Interface substitutions in a nanobody designed against a phage protein

Target, a phage protein: MKKLLKGYPFMRVPLFESGDIVFCHSWQQWKVLHARLDIYSGEEGSNGMSRTVSSKSGVLHIIGVFNDKNSTLAHECAHVAFDICHRVGVDVSTGEANETFCYLISRLVEFCEKYRQAQTGEYAAMK

Starting nanobody, numbered sequentially: QVQLQESGGGLVQPGGSLRLSCAASGFTFSKYVMYWVRQAPGEGREWVSVISARRGLAYYADSVKGRFTIARDNVKNTLYLLMDSLKSDDTAVYYCAAVGPYDDLWDEGSHWGQGTQVTVSS

Folding the sequences together gives this model.
């Protein structure tokens, strides 16, 4: 999986290590990654997208945030956190399961924001 | 040895069409993600289009979407770019590139052709 994601920000799923998470900050990164994976990218037009793919190489969660809005970031990270919980058998309806979900949201938002800020600030200044 | 040979470039008027070809040899073409990349005078290289290895799923840069079509023939080991409704801004050297599934386009492991000139001028 690591070699397949070359050139993209990625991390292991926090806590569970049940797969990998990759971030795309643009439709171009999203399209290129999907061509690399040999899978259909979905229709262009949304400000964000998320999906999970499974292969013999493992599980990959793909997060795309294509604008600068924190609402889009939160929306896509929530989809992925729910999917992680469902795949590992964590019930998010009550109690301690809510804390697991909240932890995953925190880590996903932190990860995506790190690489989104680098694109909108630090990388732009380095041009 | 790996070789990529582009052809089909030339001079064309605005609104015209061209078909670029890229003949590949020396590697298993059907296992590689194929790209068209262009470089206008005084500019950096710009991604134009990409096509996946097995399913042939095609994607385009916004600047060419709806006007250009990428295609591959895995029997003839040939990549194509059909360019319609050409504009002066499309003037560039066009390169085909072959990238393995675990490599990035800009890595030293990518294979590039020598390029073919496309000039859109009245």
């Amino acid at each position: 999986m690591k070699k397949l994601l070359k050139g993209y920000p990625f991390m292991r799923v926090p806590l569970f290590e049940s797969g990998d998470i990759v971030f795309c900050h643009s439709w171009q990164q999203w399209k290129v990654l999907h061509a690399r994976l040999d899978i259909y990218s979905g229709e262009e037009g949304s400000n964000g997208m998320s999906r999970t793919v499974s292969s013999k190489s493992g599980v990959l969660h793909i997060i795309g945030v294509f604008n600068d809005k924190n609402s889009t970031l939160a929306h896509e990270c929530a989809h992925v956190a729910f999917d992680i919980c469902h795949r590992v058998g964590v019930d998010v309806s009550t109690g301690e399961a809510n804390e697991t979900f909240c932890y995953l949201i925190s880590r996903l938002v932190e990860f995506c924001e790190k690489y989104r800020q680098a694109q909108t600030g630090e990388y732009a200044a380095m041009k | 040895q790996v070789q990529l040979q582009e052809s089909g470039g030339g001079l064309v008027q605005p609104g015209g069409s061209l078909r670029l070809s890229c003949a590949a040899s020396g590697f298993t073409f059907s296992k590689y993600v194929m790209y068209w990349v262009r470089q206008a005078p005084g500019e950096g290289r710009e991604w134009v289009s990409v096509i996946s290895a097995r399913r042939g799923l095609a994607y385009y840069a916004d600047s060419v979407k709806g006007r250009f079509t990428i295609a591959r023939d895995n029997v003839k080991n040939t990549l194509y770019l059909l360019m319609d409704s050409l504009k002066s801004d499309d003037t560039a050297v066009y390169y085909c590139a072959a990238v393995g599934p675990y490599d990035d386009l800009w890595d030293e492991g990518s294979h590039w052709g020598q390029g073919t000139q496309v000039t859109v001028s009245s």

All structures and changes in binding here come from computation, not measurement.

1. S52D/Y59L changes two CDR2 residues. Ser52 contacts target Ala35 and hydrogen-bonds to Asp38, while Tyr59 lies against target Lys31, His34 and Ala35 and hydrogen-bonds to the backbone of Ile39 and Ser41. Owing to this pair, the complex is predicted to weaken, so the starting design remains the reference, the best so far. No reliable pose emerges. Charge repulsion from Asp38 and loss of the tyrosine hydroxyl are both plausible causes.

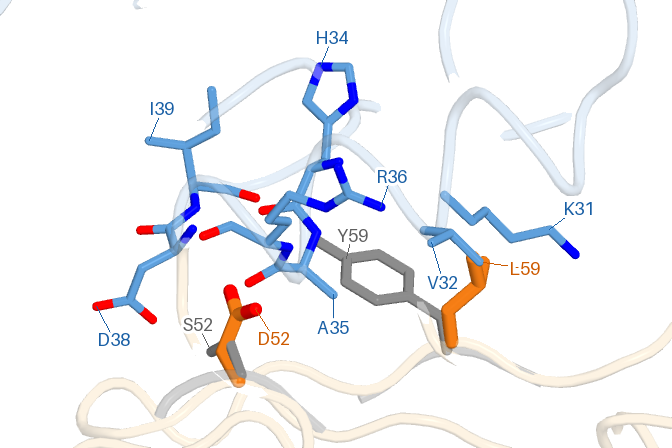
S52D/Y59L overlaid on the earlier pose near target Lys31, His34, Ala35, Asp38 and Ile39, with old side chains gray, new ones orange and target residues blue. Only one of the repeated predictions is pictured each time, with dashes for its possible hydrogen bonds; some don't hold up in repeat predictions, and the text doesn't count them.

2. R54F replaces a CDR2 arginine that forms a salt bridge with target Asp38. With it included, the binder is expected to track the reference closely, and it is not kept. Phe54 only grazes Asp38, which suggests the bridge is dispensable.

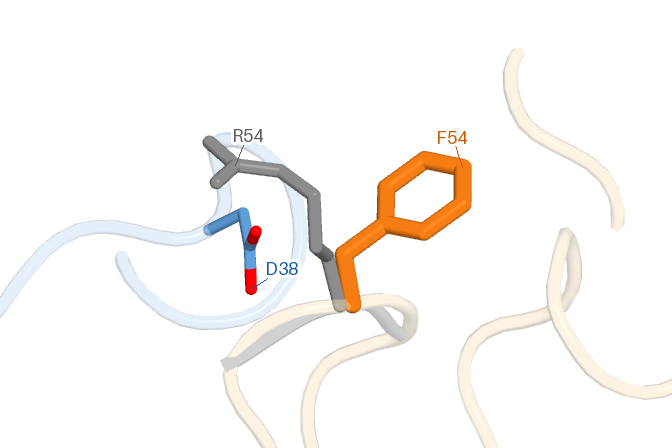
R54F beside target Asp38.

3. S52G/D107E removes the hydroxyl bonded to target Asp38 and lengthens a CDR3 aspartate paired with target Lys6. One would expect this mutant to bind more weakly than the reference. Its placement is uncertain. Losing the serine's hydrogen bond may be responsible, but the two effects cannot be separated.

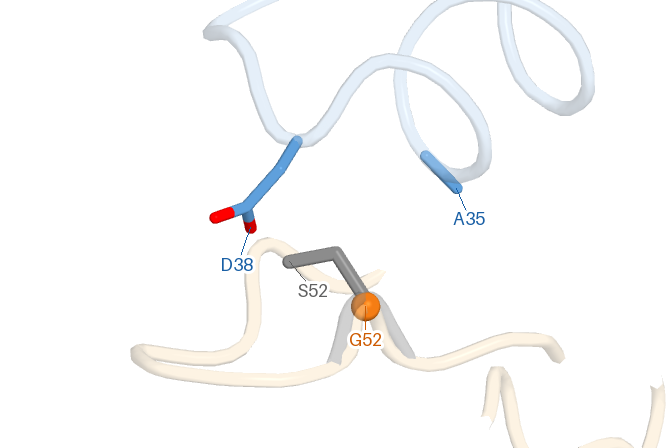
S52G overlaid on the earlier pose, with target Ala35 and Asp38.

4. R54K puts lysine in place of the arginine paired with target Asp38. Owing to this substitution, the modelled complex strengthens, and the mutant becomes the reference. Lys54 hardly reaches Asp38, so the bridge again looks unnecessary, though the contacts do not explain the gain.

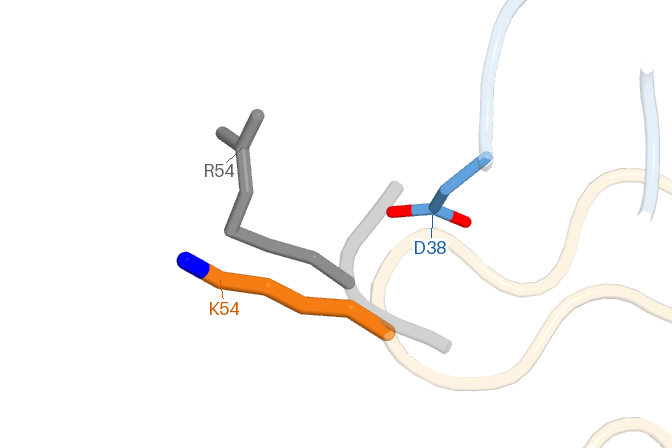
R54K beside target Asp38.

5. G100N adds a side chain at a CDR3 position with no consistent target contact. As long as it is included, the binder is predicted to outbind the reference, so it is carried forward. Asn100 makes no lasting contact either, but the backbones of binder Pro101 and Tyr102 now hydrogen-bond to target Arg36, and target Lys6 switches its salt bridge from binder Asp107 to Asp103. Replacing a flexible glycine may favor a loop shape that fits better.

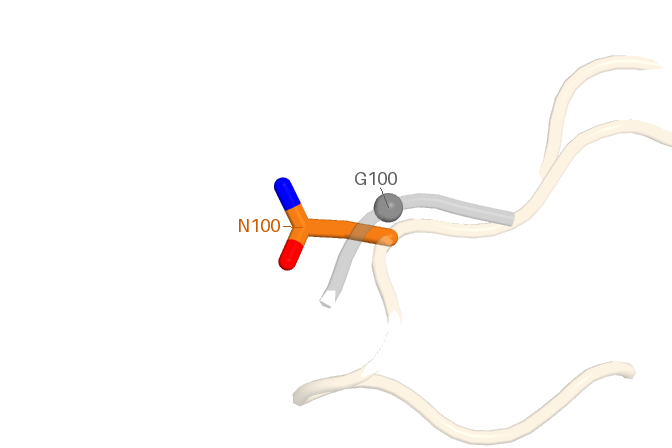
G100N, with no target residue near enough to show.

6. E108K reverses the charge of a CDR3 residue that has no stable partner on the target. One would expect the mutant to bind far more weakly than the reference. There is no trustworthy pose to inspect, but added positive charge may be unwelcome in a loop facing target Lys3, Lys6 and Arg36.

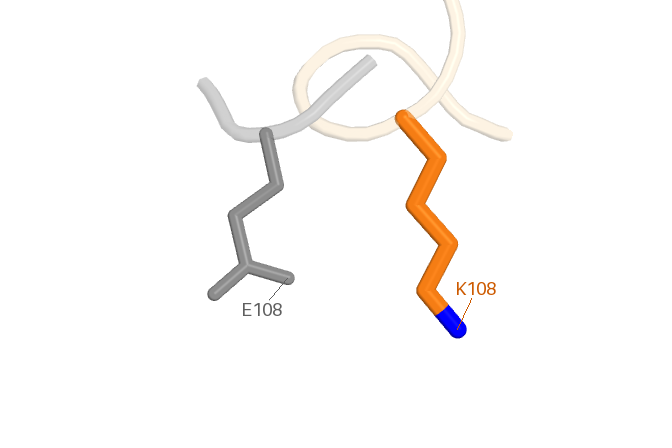
E108K overlaid on the earlier pose, with no target residue in range.

7. D103V replaces the CDR3 aspartate that pairs with target Lys6 and hydrogen-bonds through its backbone to target Arg36. Owing to this change, the computed complex weakens. Val103 merely brushes Arg36, which also loses its contact with binder Val33 and its bonds to the Pro101 and Tyr102 backbones. The salt bridge probably helps hold this stretch of loop in place.

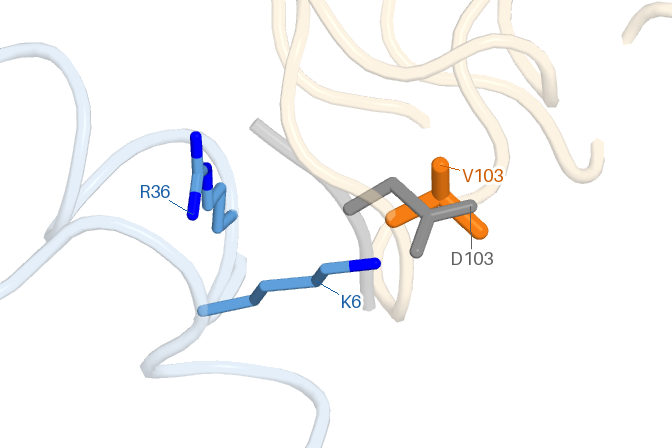
D103V with target Lys6 and Arg36.

8. V33L/K54Y enlarges a CDR1 valine resting on target Arg36 and replaces the lysine at the edge of target Asp38. With both included, the binder is predicted to fall far short of the reference. The mutant cannot be placed with confidence. Since position 54 tolerates phenylalanine, crowding by Leu33 is the likelier cause, although it is not tested alone.

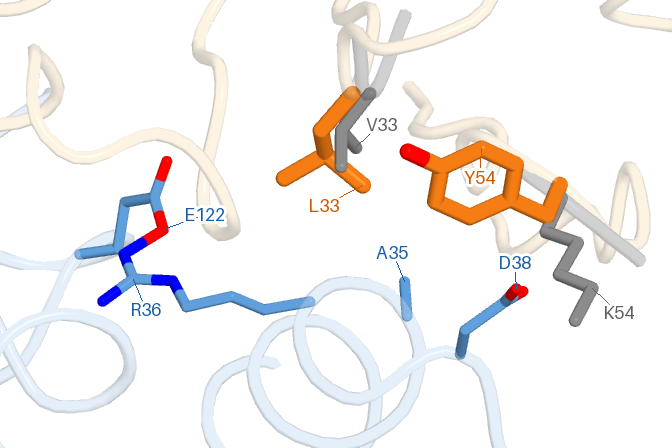
V33L/K54Y with target Ala35, Arg36, Asp38 and Glu122.

9. V99E puts an acid at a CDR3 position where valine has no regular target contact. One would expect tighter binding than with the reference, and this mutant takes its place. Glu99 forms a salt bridge with target Arg36, and the pose shifts. Arg36 gives up its contacts with binder Val33, Pro101 and Tyr102, while Pro101 meets target Leu4 and framework Trp47 meets target Met126. The new charge pair seems to outweigh the losses.

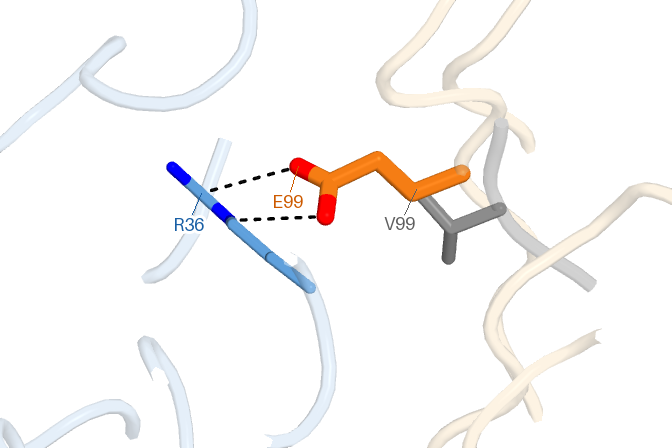
V99E beside target Arg36.

10. P101V/W106P changes two CDR3 residues: Pro101 sits against target Leu4, and Trp106 skims target Lys3 and Lys6. Owing to the pair, the complex is predicted to strengthen, and both are kept. Val101 touches target Leu4 and Arg36, while Pro106 has no persistent contact. Binder Asp103 gains a hydrogen bond to the target Met1 backbone, and Trp47 leaves target Met126. Better packing at 101, a stiffer loop at 106, or both could account for this.

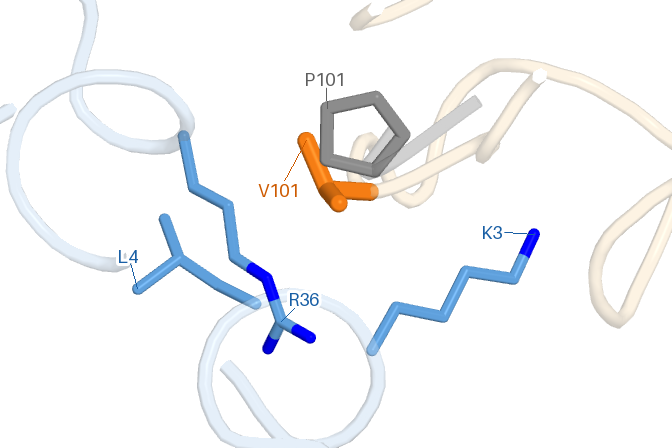
P101V with target Lys3, Leu4 and Arg36.

11. V50F/N100W puts aromatic rings at CDR2 Val50, which rests on target Ala35, and CDR3 Asn100, which just reaches target Lys3. As long as both are present, the binder is expected to underperform the reference by a wide margin. No dependable pose results. Phenylalanine may be too large to sit against the target helix, or tryptophan may distort CDR3.

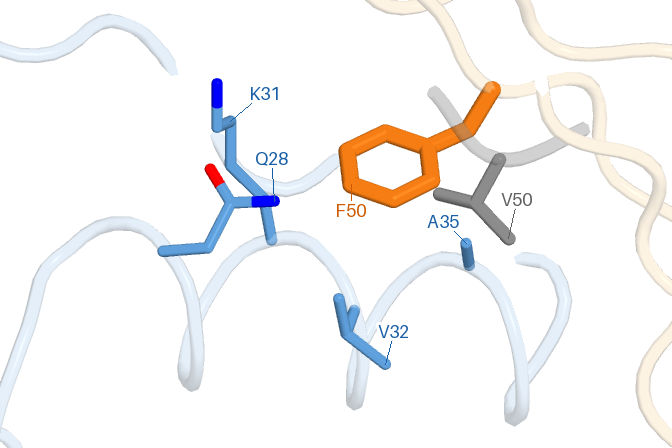
V50F with target Gln28, Lys31, Val32 and Ala35.

12. V101D/D107W replaces the valine lying against target Leu4 and Arg36 and an aspartate in marginal contact with target Lys3. One would expect weaker binding than with the reference. Asp101 only grazes Lys3, and Trp107 finds no steady partner. The hydrogen bonds from binder Tyr102 and Leu105 to target Lys3, and from Asp103 to target Met1, disappear. A charge may suit the nonpolar Leu4 contact poorly, though the tryptophan could also unsettle the loop.

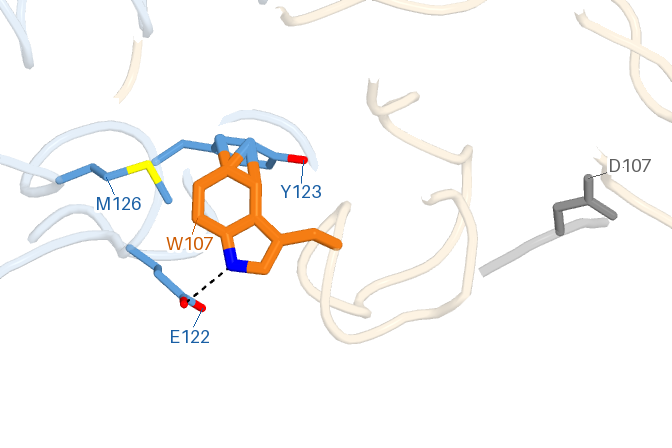
D107W with the old binder overlaid on the new pose, near target Glu122, Tyr123 and Met126.

13. S52T adds a methyl group to the serine that contacts target Ala35 and hydrogen-bonds to Asp38. Owing to this substitution alone, the modelled complex weakens sharply. Thr52 keeps those interactions, but binder Tyr35 loses target Val32, while binder Trp47 and Trp112 pick up target Met126 and Glu122, respectively. The branched side chain may nudge the binder out of position, but the contacts do not explain so large a drop.

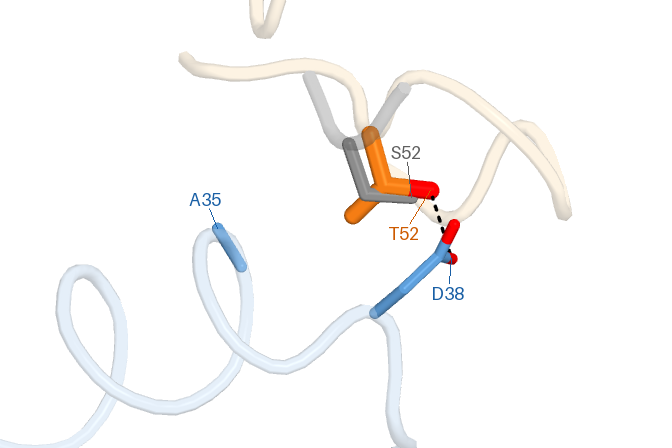
S52T with target Ala35 and Asp38.

14. R55K replaces a CDR2 arginine that lies against target Asp38 and hydrogen-bonds to it through the binder backbone. With lysine there, the binder is predicted to match the reference, which stays unchanged. Both interactions survive, presumably because neither needs arginine's guanidinium group. New contacts with target Glu122, Tyr123 and Met126 bring no evident benefit.

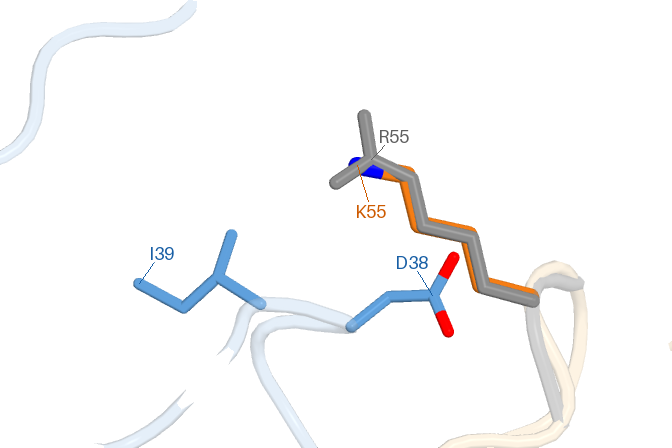
R55K with target Asp38 and Ile39.

15. V33G removes a CDR1 side chain that by now only skirts target Ala35 and Arg36. One would expect this mutant to bind about as tightly as the reference, and it is not adopted. Gly33 has no stable contact, binder Trp47 regains target Met126, and binder Asp103 loses its bond to target Met1. The valine apparently contributes little in this pose.

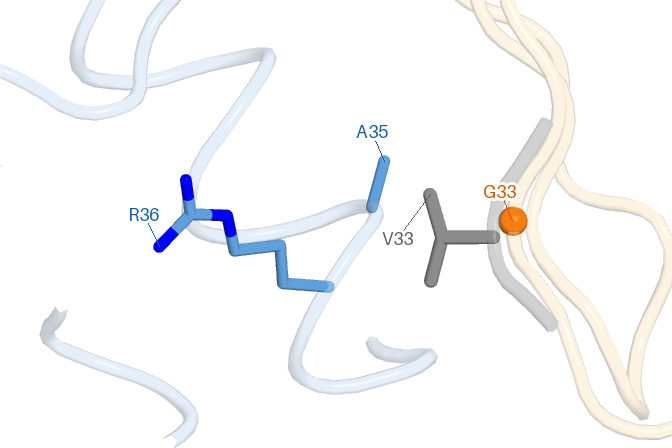
V33G with target Ala35 and Arg36.

16. E108I swaps the CDR3 glutamate, still without a steady target contact, for a nonpolar residue. The complex is predicted to hold as before, and the reference stands. Ile108 also lacks a partner, and binder Tyr102 loses its backbone bond to target Lys3. The acid seems optional, so E108K more likely suffers from introducing lysine, although that mutant has an earlier background.

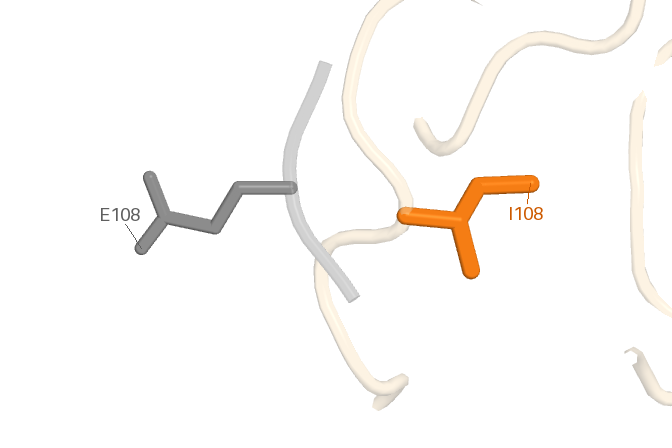
E108I with the old binder overlaid on the new pose and no target residue in range.

The best design overall is mutant 10, carrying R54K/V99E/G100N/P101V/W106P. It is predicted to bind far better than the starting nanobody, with a confidently modelled interface.

Final sequence: QVQLQESGGGLVQPGGSLRLSCAASGFTFSKYVMYWVRQAPGEGREWVSVISAKRGLAYYADSVKGRFTIARDNVKNTLYLLMDSLKSDDTAVYYCAAENVYDDLPDEGSHWGQGTQVTVSS

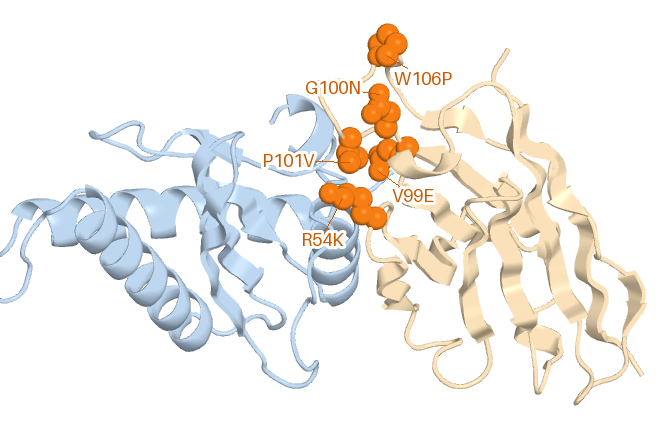
The final complex, with the target pale blue, the binder pale orange and side chains that differ from the start as orange spheres.

The predictions favor a binder that preserves its fit along the target's Gln28 to Ser41 stretch. That means serine at 52 for target Asp38, compact Val50 against target Ala35, and Tyr59 for both packing and hydrogen bonds, though only position 52 is tested alone. Binder Tyr35 and Trp47 cover target Val32, while framework Asp62 and Lys65 pair with target Lys31 and Glu44. Lysine is preferred at binder position 54, with no salt bridge needed.

In CDR3, the predictions favor an acid at 99 for target Arg36, asparagine over glycine at 100, and aspartate at 103 near the target's N-terminus. They also favor a small nonpolar residue at 101 against target Leu4, together with proline at 106. They argue against threonine at 52, valine at 103 and lysine at 108. Less certainly, since these changes come in pairs, they also disfavor extra bulk at 33, 50 or 100, an acid at 101 and tryptophan at 107.